Nanobody substitutions against a Tremellomycetes stress-response A/B barrel domain-containing protein

Target sequence, possibly a single domain of the protein: MNPVTHIVSFKFNAKASADDQAGLYRALLNLKDACKKDGKPYILSAKGGRQISKEPFHHDMQIGFILEFASSEDLDYYCDHDEAHQAFIKEWAVPERGICDGVVVLDFEEGWKGA

Starting nanobody (VHH), numbered sequentially rather than by an antibody scheme: QVQLVESGGGSVQAGGSLRLSCAASGNISSLKTFGWFRQAPGKEREGVAALNPPRDITYYADSVKGRFTVSLDNAKNTVYLQMNSLKPEDTALYYCAASPYHLWLYMLSEELYNYWGQGTQVTVSA

Predicted complex (target, then binder):
């Protein structure tokens, strides 16, 4: 099974406070410890930070994260079944919370040979 | 293959109520998010309400908040739109749509919906 890289970035709502932004940041990074499969952590690494590129191609995203998974099966579990991840979405990311206005997600496996 | 069939449209006076139904059939186990859209004559189609049942997430356009409610009956594979306190501005062709993705942002963006019904007409008279 090939490792999978999960890249996610957010655009904050204009009304999102600094505390809300910091809360989302810490809560997403905490998923490395909080997400369990069969009682065991399965996220290999998590890191994130604020968007600081001076190139204009950021599409208004303001914060980004990289999560690493051992397999596509683990990524599928994270997306479809993980209760900690689902709680994160409902607490921080849904429009009702008024914190996020946009999201970009890219998932890939290393080893693509290209054309 | 997924099929969506709307029903329950009709004519009603302002202040009245209607309940639209959307019966889903085919490979429906893959569907994660359902939406209601509408198109008034001469206007672009707009999102009205959406729900992601597995995560219990709903979202409503500002123009219908507090008046419309979206729900799912799993046993019947049917999505409902309860429309209360109807206004002439709610007159439109209403579409049911479905997505294979767990949507929790952009839930009213029609480009994220893969399957569409034919629509049912709602007419609200003054």
């Amino acid at each position: 099974m090939n490792p999978v890289t999960h890249i996610v970035s957010f655009k904050f709502n204009a009304k999102a406070s600094a505390d809300d932004q910091a809360g989302l940041y810490r809560a997403l990074l905490n998923l490395k410890d909080a997400c369990k499969k069969d009682g065991k952590p399965y996220i290999l690494s998590a890191k994130g930070g604020r968007q600081i590129s001076k190139e204009p191609f950021h599409h208004d995203m303001q914060i980004g994260f990289i999560l690493e998974f051992a397999s596509s099966e683990d990524l599928d579990y994270y997306c479809d079944h993980d209760e900690a991840h689902q709680a994160f979405i409902k607490e921080w990311a849904v429009p009702e919370r008024g914190i996020c206005d946009g999201v970009v997600v890219l998932d890939f496996e290393e080893g693509w040979k290209g054309a | 293959q997924v099929q969506l069939v709307e029903s329950g449209g009709g004519s009603v006076q302002a202040g009245g109520s209607l309940r639209l139904s959307c019966a889903a059939s085919g490979n429906i186990s893959s569907l994660k998010t359902f939406g209601w859209f509408r198109q008034a004559p001469g206007k672009e189609r707009e999102g009205v309400a959406a729900l992601n049942p597995p995560r219990d997430i709903t979202y409503y356009a500002d123009s219908v908040k507090g008046r419309f409610t979206v729900s799912l009956d799993n046993a019947k594979n049917t999505v409902y739109l309860q429309m209360n306190s109807l206004k002439p501005e709610d007159t439109a062709l209403y579409y049911c749509a479905a997505s294979p993705y767990h949507l929790w942002l952009y839930m009213l963006s029609e480009e994220l919906y893969n399957y569409w019904g034919q629509g049912t007409q709602v007419t609200v008279s003054a």

All structures here, and all verdicts on whether binding rises, falls or holds, are computed rather than measured.

1. Arg55Tyr + Tyr106Lys. In the starting binder, Arg55 of CDR2 lies against the target's helical Gln86 and Ile89, hydrogen bonds to the Cys79 backbone and makes a backbone hydrogen bond with Lys90. Tyr106 of CDR3 rests on target strand residue Gly102 and hydrogen bonds to the Val103 backbone. The candidate scores above the starting design and becomes the parent, the design on which further substitutions are made. Tyr55 keeps the Cys79 bond and the packing but drops the Lys90 bond, while Lys106 finds no stable partner. Elsewhere, binder Lys32 gains a salt bridge to target Asp80, and binder His102 settles against target Cys79. An aromatic ring may suit the helical surface, but this pair cannot apportion the credit.

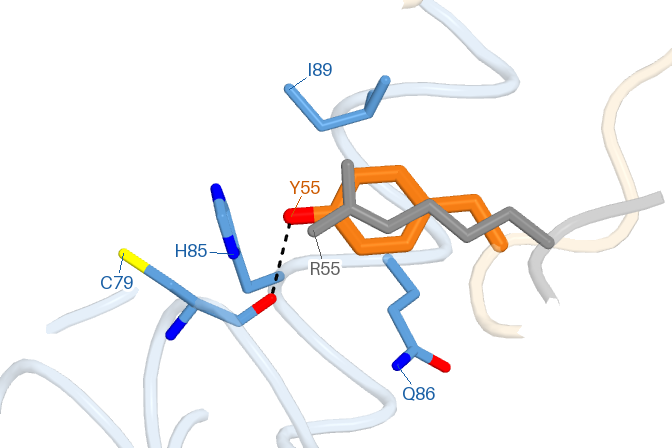
Arg55Tyr beside target Cys79, His85, Gln86 and Ile89, with the old side chain gray, the new one orange and target residues blue. Throughout, dashed lines are the polar contacts of just the one model drawn; the text follows the consensus of the predictions, so the two can differ.

2. Ile28Thr + His102Asn. Binder Ile28, in CDR1, has no lasting contact with the target. His102, in CDR3, packs against target Cys79 and hydrogen bonds to its backbone and to Asp80. This pair scores below the parent and is dropped. Thr28 is also out of contact. Asn102 keeps both hydrogen bonds but loses the packing, and binder Tyr55 gains a hydrogen bond to target His85. Losing the histidine ring is the likelier cause, though an indirect effect of Thr28 is possible.

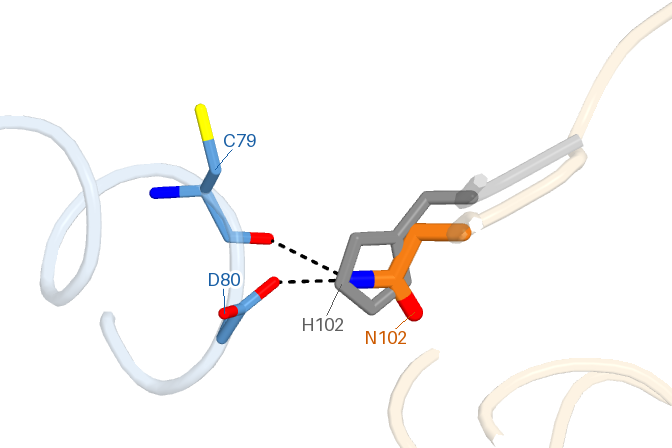
His102Asn with target Cys79 and Asp80.

3. Ile57Asn + Tyr59Asp. Both positions are in the binder's CDR2, where Ile57 packs against target Lys90 and Val94, and Tyr59 against Pro95 and Glu96. The result is far below the parent, and no reliable bound arrangement is predicted. Polar side chains probably cover this largely nonpolar patch poorly, and Asp59 could be repelled by the target's Glu96. Either substitution might be responsible.

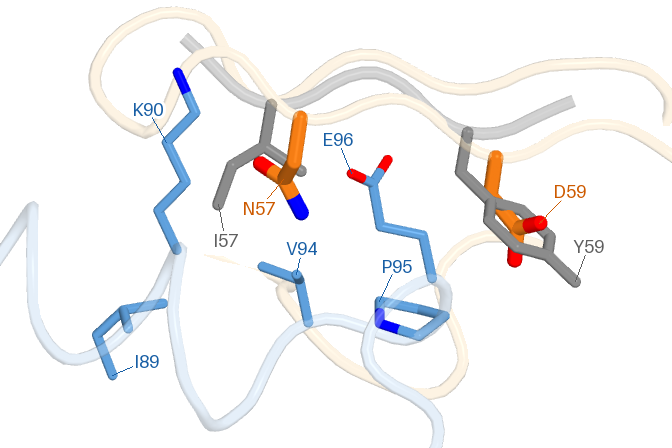
Ile57Asn + Tyr59Asp with target Ile89, Lys90, Val94, Pro95 and Glu96.

4. Trp104Gly + Leu105Ile. In the binder's CDR3, Trp104 sits on the target's helical Ile89 and Ala93, while Leu105 covers Pro95 and the strand residues Gly102 and Val103. The candidate scores far below the parent and cannot be placed on the target with confidence. Glycine removes a large hydrophobic ring and loosens the loop, which seems the greater disruption. Isoleucine branches closer to the backbone than leucine, however, and may also fit badly.

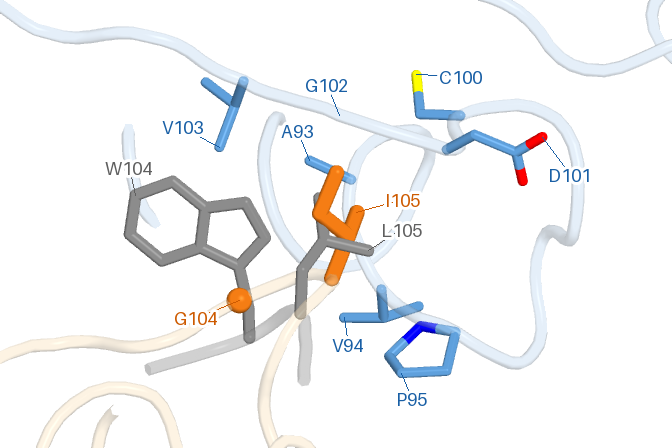
Trp104Gly + Leu105Ile with target Ala93, Val94, Pro95, Cys100, Asp101, Gly102 and Val103.

5. Thr58Ser + Tyr59Phe. Thr58 of the binder's CDR2 only grazes target Glu96, and Tyr59 lies on Pro95 and Glu96. This candidate scores about level with the parent, which is retained. Ser58 and Phe59 reproduce the old contacts. The threonine methyl and the tyrosine hydroxyl therefore seem dispensable, with the ring at position 59 supplying the useful packing.

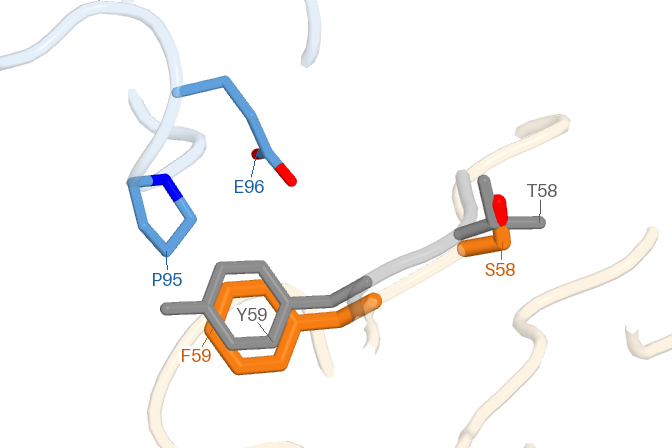
Thr58Ser + Tyr59Phe with target Pro95 and Glu96.

6. Ile57Ser + Thr58His. Binder Ile57 rests against target Val94 and Lys90, and its neighbour Thr58 brushes Glu96. Together the substitutions put the candidate far below the parent, with no dependable model of the complex. Both pairs that make position 57 polar have now fared this way, suggesting a need for hydrophobic bulk against the valine and the lysine's aliphatic stem. Ile57 is not changed alone in either, and the larger His58 could contribute here.

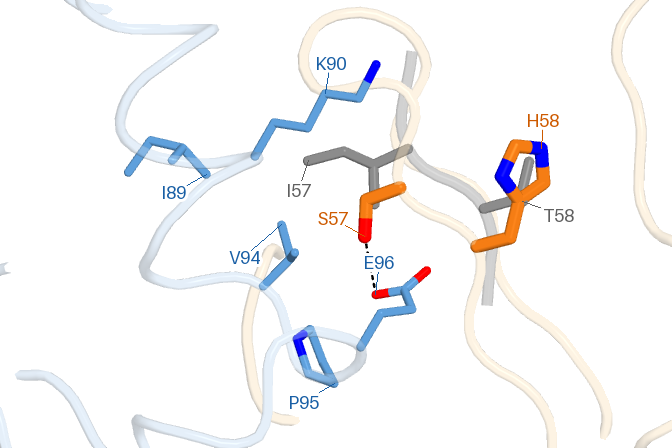
Ile57Ser + Thr58His with target Ile89, Lys90, Val94, Pro95 and Glu96.

7. Tyr55His. The parent's Tyr55 packs on target Gln86 and Ile89 and hydrogen bonds to the Cys79 backbone. With histidine, the design scores below the parent. His55 preserves the packing and makes a backbone hydrogen bond with target Lys90, but the bond to Cys79 disappears. The shorter side chain probably cannot span a distance that both tyrosine and arginine reach.

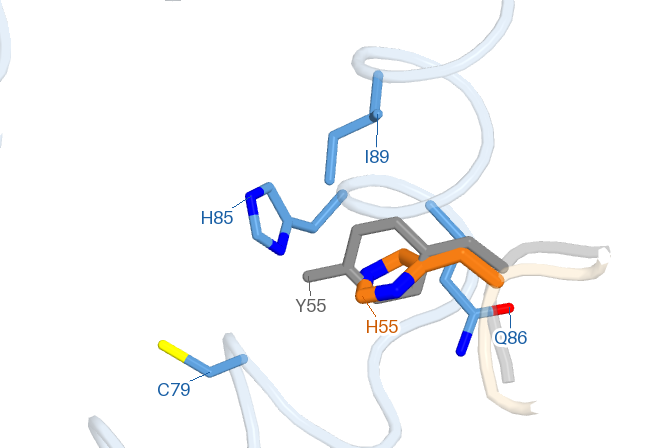
Tyr55His with target Cys79, His85, Gln86 and Ile89.

8. Tyr55Phe. This removes only the hydroxyl from the binder residue that bonds to the target's Cys79 backbone and lies on Gln86 and Ile89. The candidate ends up below the parent. Phe55 packs against target His85, Gln86 and Ile89 but has no side-chain group to hydrogen bond with Cys79, and binder His102 loses its packing on that residue too. Taken with the histidine result, this suggests that a ring alone is insufficient and that the Cys79 bond matters.

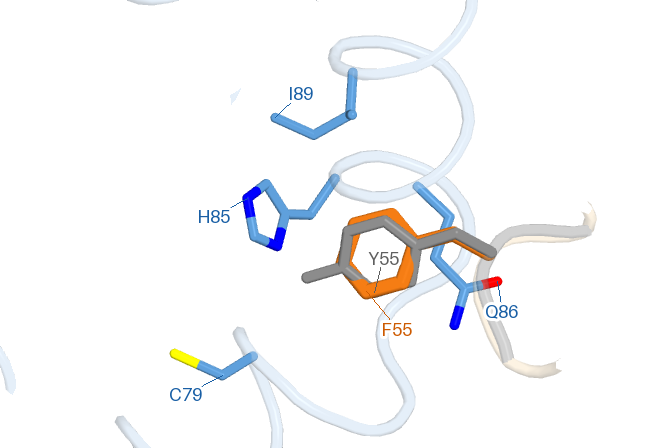
Tyr55Phe with target Cys79, His85, Gln86 and Ile89.

9. Leu105Pro. Leu105 of the binder's CDR3 spans target Pro95, Gly102 and Val103. Proline scores below leucine, so the parent stands. Of those contacts, Pro105 retains only Val103. Binder Tyr55 picks up a hydrogen bond to target His85, while the salt bridge from binder Lys32 to target Asp80 is lost. Proline is probably too short to cover the patch, and its rigid backbone may alter the loop.

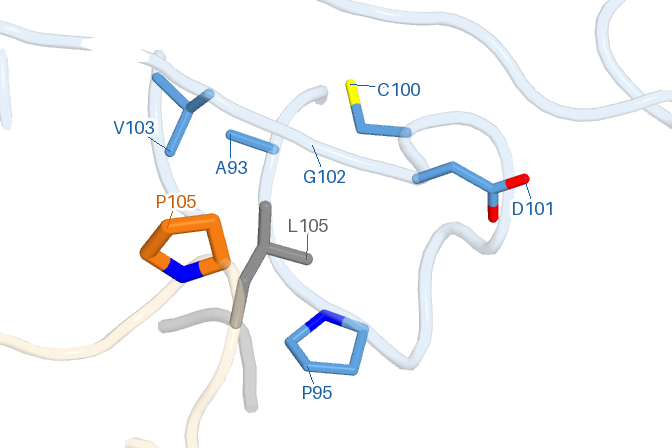
Leu105Pro with target Ala93, Pro95, Cys100, Asp101, Gly102 and Val103.

10. Pro54Lys. Pro54, in the binder's CDR2, makes only glancing contact with target Asp80 and Gln86. The substitution scores below the parent. Lys54 packs against Asp80 and hydrogen bonds to its backbone, but binder Lys32 loses its salt bridge to that residue and binder His102 no longer packs on target Cys79. The long, charged side chain may disturb neighbours already using this site, so that its new contacts bring no net benefit.

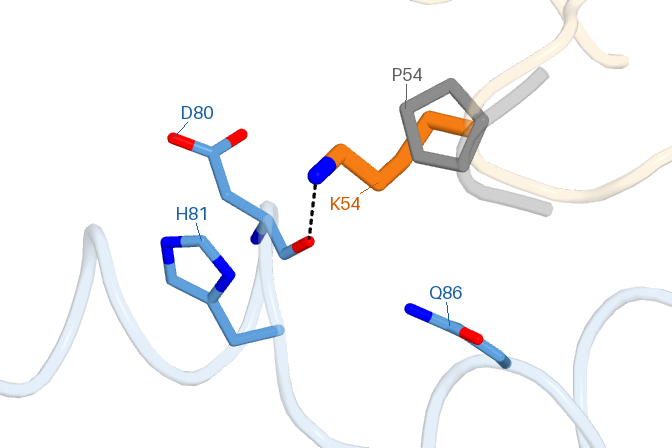
Pro54Lys with target Asp80, His81 and Gln86.

11. Pro54Val. The same binder proline, at the fringe of target Asp80 and Gln86, is exchanged for a small branched residue. This candidate scores above the parent and takes its place. Val54 touches the same residues just as lightly, so the contacts do not explain the gain. Valine may relax the CDR2 backbone without intruding as lysine appears to.

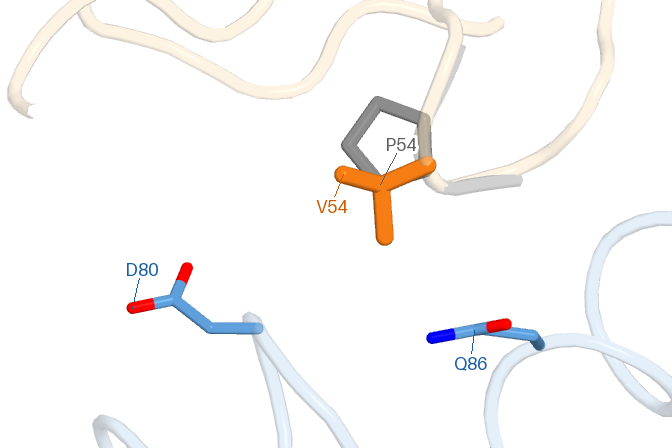
Pro54Val with target Asp80 and Gln86.

12. His102Gln. In the new parent, binder His102 still packs on target Cys79 and hydrogen bonds to its backbone and to Asp80. Glutamine lands far below the parent. Gln102 merely skims Asp80, with neither hydrogen bond. The salt bridge from binder Lys32 to target Asp80 also goes, as does the packing of binder Ile57 on target Lys90. Glutamine has suitable polar groups, but its flexible chain apparently does not hold them in position.

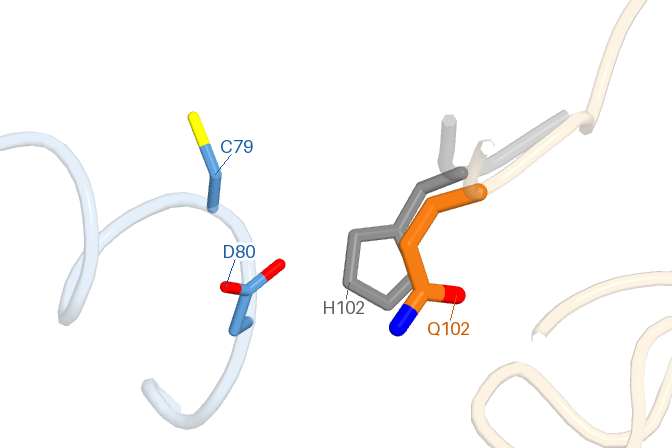
His102Gln with target Cys79 and Asp80.

13. His102Asn. Asparagine alone now replaces the binder histidine that packs on target Cys79 and bonds to both Cys79 and Asp80. The candidate scores below the parent, by less than glutamine does. Asn102 keeps the hydrogen bonds without the Cys79 packing. Binder Lys32 gains packing on target Asp80, and binder Ile57 loses it on target Lys90. The series suggests that a compact amide can supply the polar contacts, while histidine adds a useful ring surface. This substitution could also account for the outcome of candidate 2.

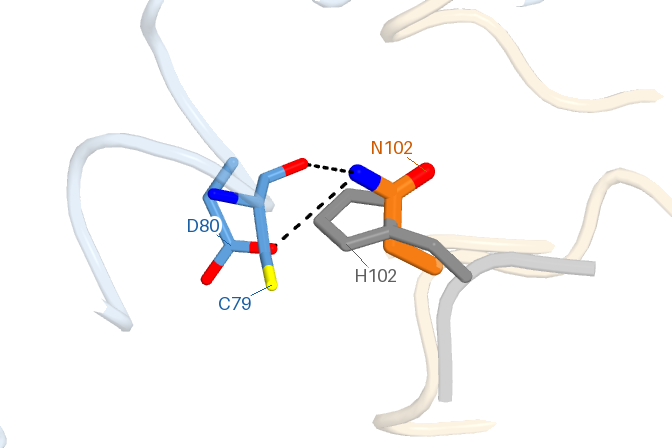
His102Asn on the Val54 parent, with target Cys79 and Asp80.

14. Lys106Gly. Lys106, carried in the binder's CDR3 since candidate 1, has no persistent target contact. Glycine scores roughly even with it, and the parent is kept. Gly106 makes no stable contact either, which implies that the lysine side chain adds little to predicted binding.

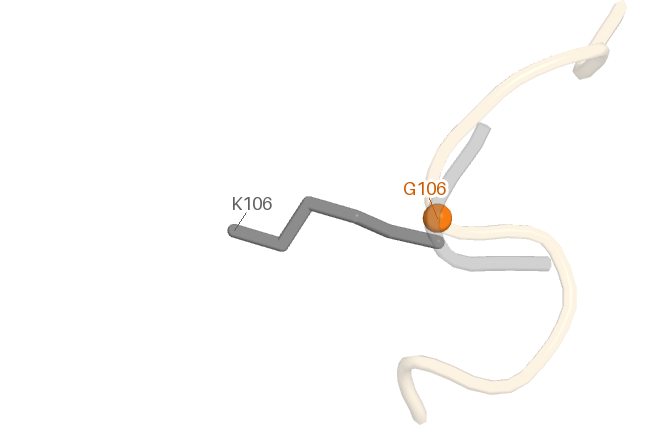
Lys106Gly, with no target residue near enough to be drawn.

15. Lys106Tyr. The binder's unengaged Lys106 reverts to the starting residue. The design scores above the parent and replaces it. Tyr106 again lies on target Gly102 and hydrogen bonds to the Val103 backbone. Binder Trp104 gains packing on target Phe10 and binder His102 on target Asp80, although the Lys32 salt bridge to Asp80 is lost. Having no side chain, the target's glycine probably leaves a flat spot on the strand that suits a ring. In hindsight, candidate 1 likely owes its gain to Arg55Tyr, despite Tyr106Lys.

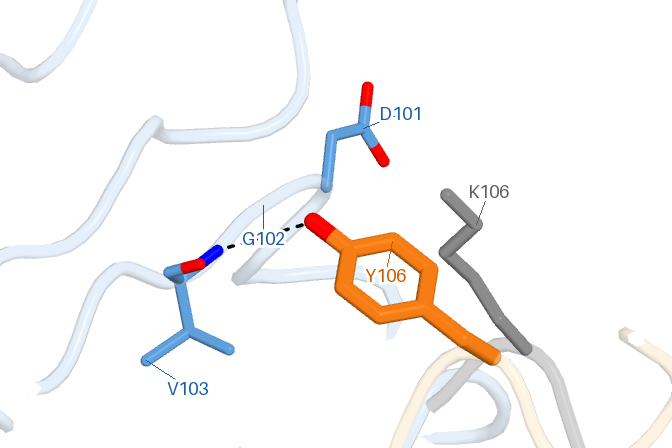
Lys106Tyr with target Asp101, Gly102 and Val103.

16. Trp104Asp + Leu105Tyr. Binder Trp104 now contacts target Phe10, Ile89, Ala93 and Val103, and Leu105 contacts Pro95, Gly102 and Val103. The pair scores far below the parent and is discarded, with no trustworthy complex predicted. Aspartate would put a charge into a hydrophobic site, and tyrosine may be too bulky for the leucine's place. Their separate effects are unknown.

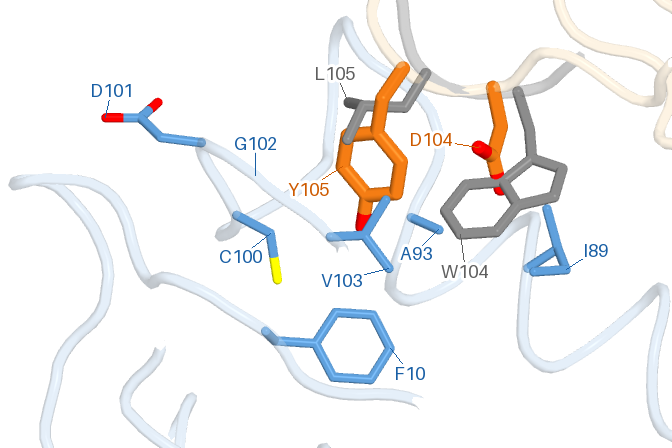
Trp104Asp + Leu105Tyr with target Phe10, Ile89, Ala93, Cys100, Asp101, Gly102 and Val103.

The best design overall is candidate 15, which differs from the start by Pro54Val + Arg55Tyr. It scores far above the starting nanobody, and its interface is predicted with confidence.

Final sequence: QVQLVESGGGSVQAGGSLRLSCAASGNISSLKTFGWFRQAPGKEREGVAALNPVYDITYYADSVKGRFTVSLDNAKNTVYLQMNSLKPEDTALYYCAASPYHLWLYMLSEELYNYWGQGTQVTVSA

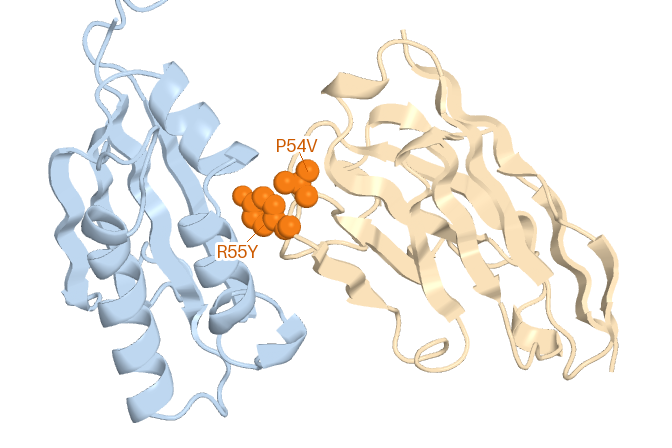
The whole final complex, with the target pale blue, the binder pale orange and side chains that differ from the start as orange spheres.

Against this target, the predictions favor hydrophobic coverage by CDR2 and CDR3, supported by hydrogen bonds to the target backbone. In CDR3, binder Trp104 covers target Phe10, Ile89, Ala93 and Val103, Leu105 spans Pro95, Gly102 and Val103, and Tyr106 lies on Gly102 while bonding to Val103. Histidine is preferred at binder position 102, where in the final model it packs against and hydrogen bonds to target Asp80.

In CDR2, the predictions favor tyrosine at 55, packing on target Gln86 and Ile89 and reaching the Cys79 backbone. They also favor valine at 54, a hydrophobic residue at 57 against target Lys90 and Val94, and an aromatic ring at 59 over Pro95 and Glu96. Binder Asp56 forms a salt bridge with target Lys90 in the final model, but its importance is untested, and the bridge from binder Lys32 appears expendable.

The substitutions to avoid, on these predictions, are lysine at binder position 54, histidine or phenylalanine at 55, amides at 102, proline at 105, and lysine or glycine at 106. Small or polar replacements for Ile57 and Trp104 look especially costly, though that evidence comes only from paired substitutions.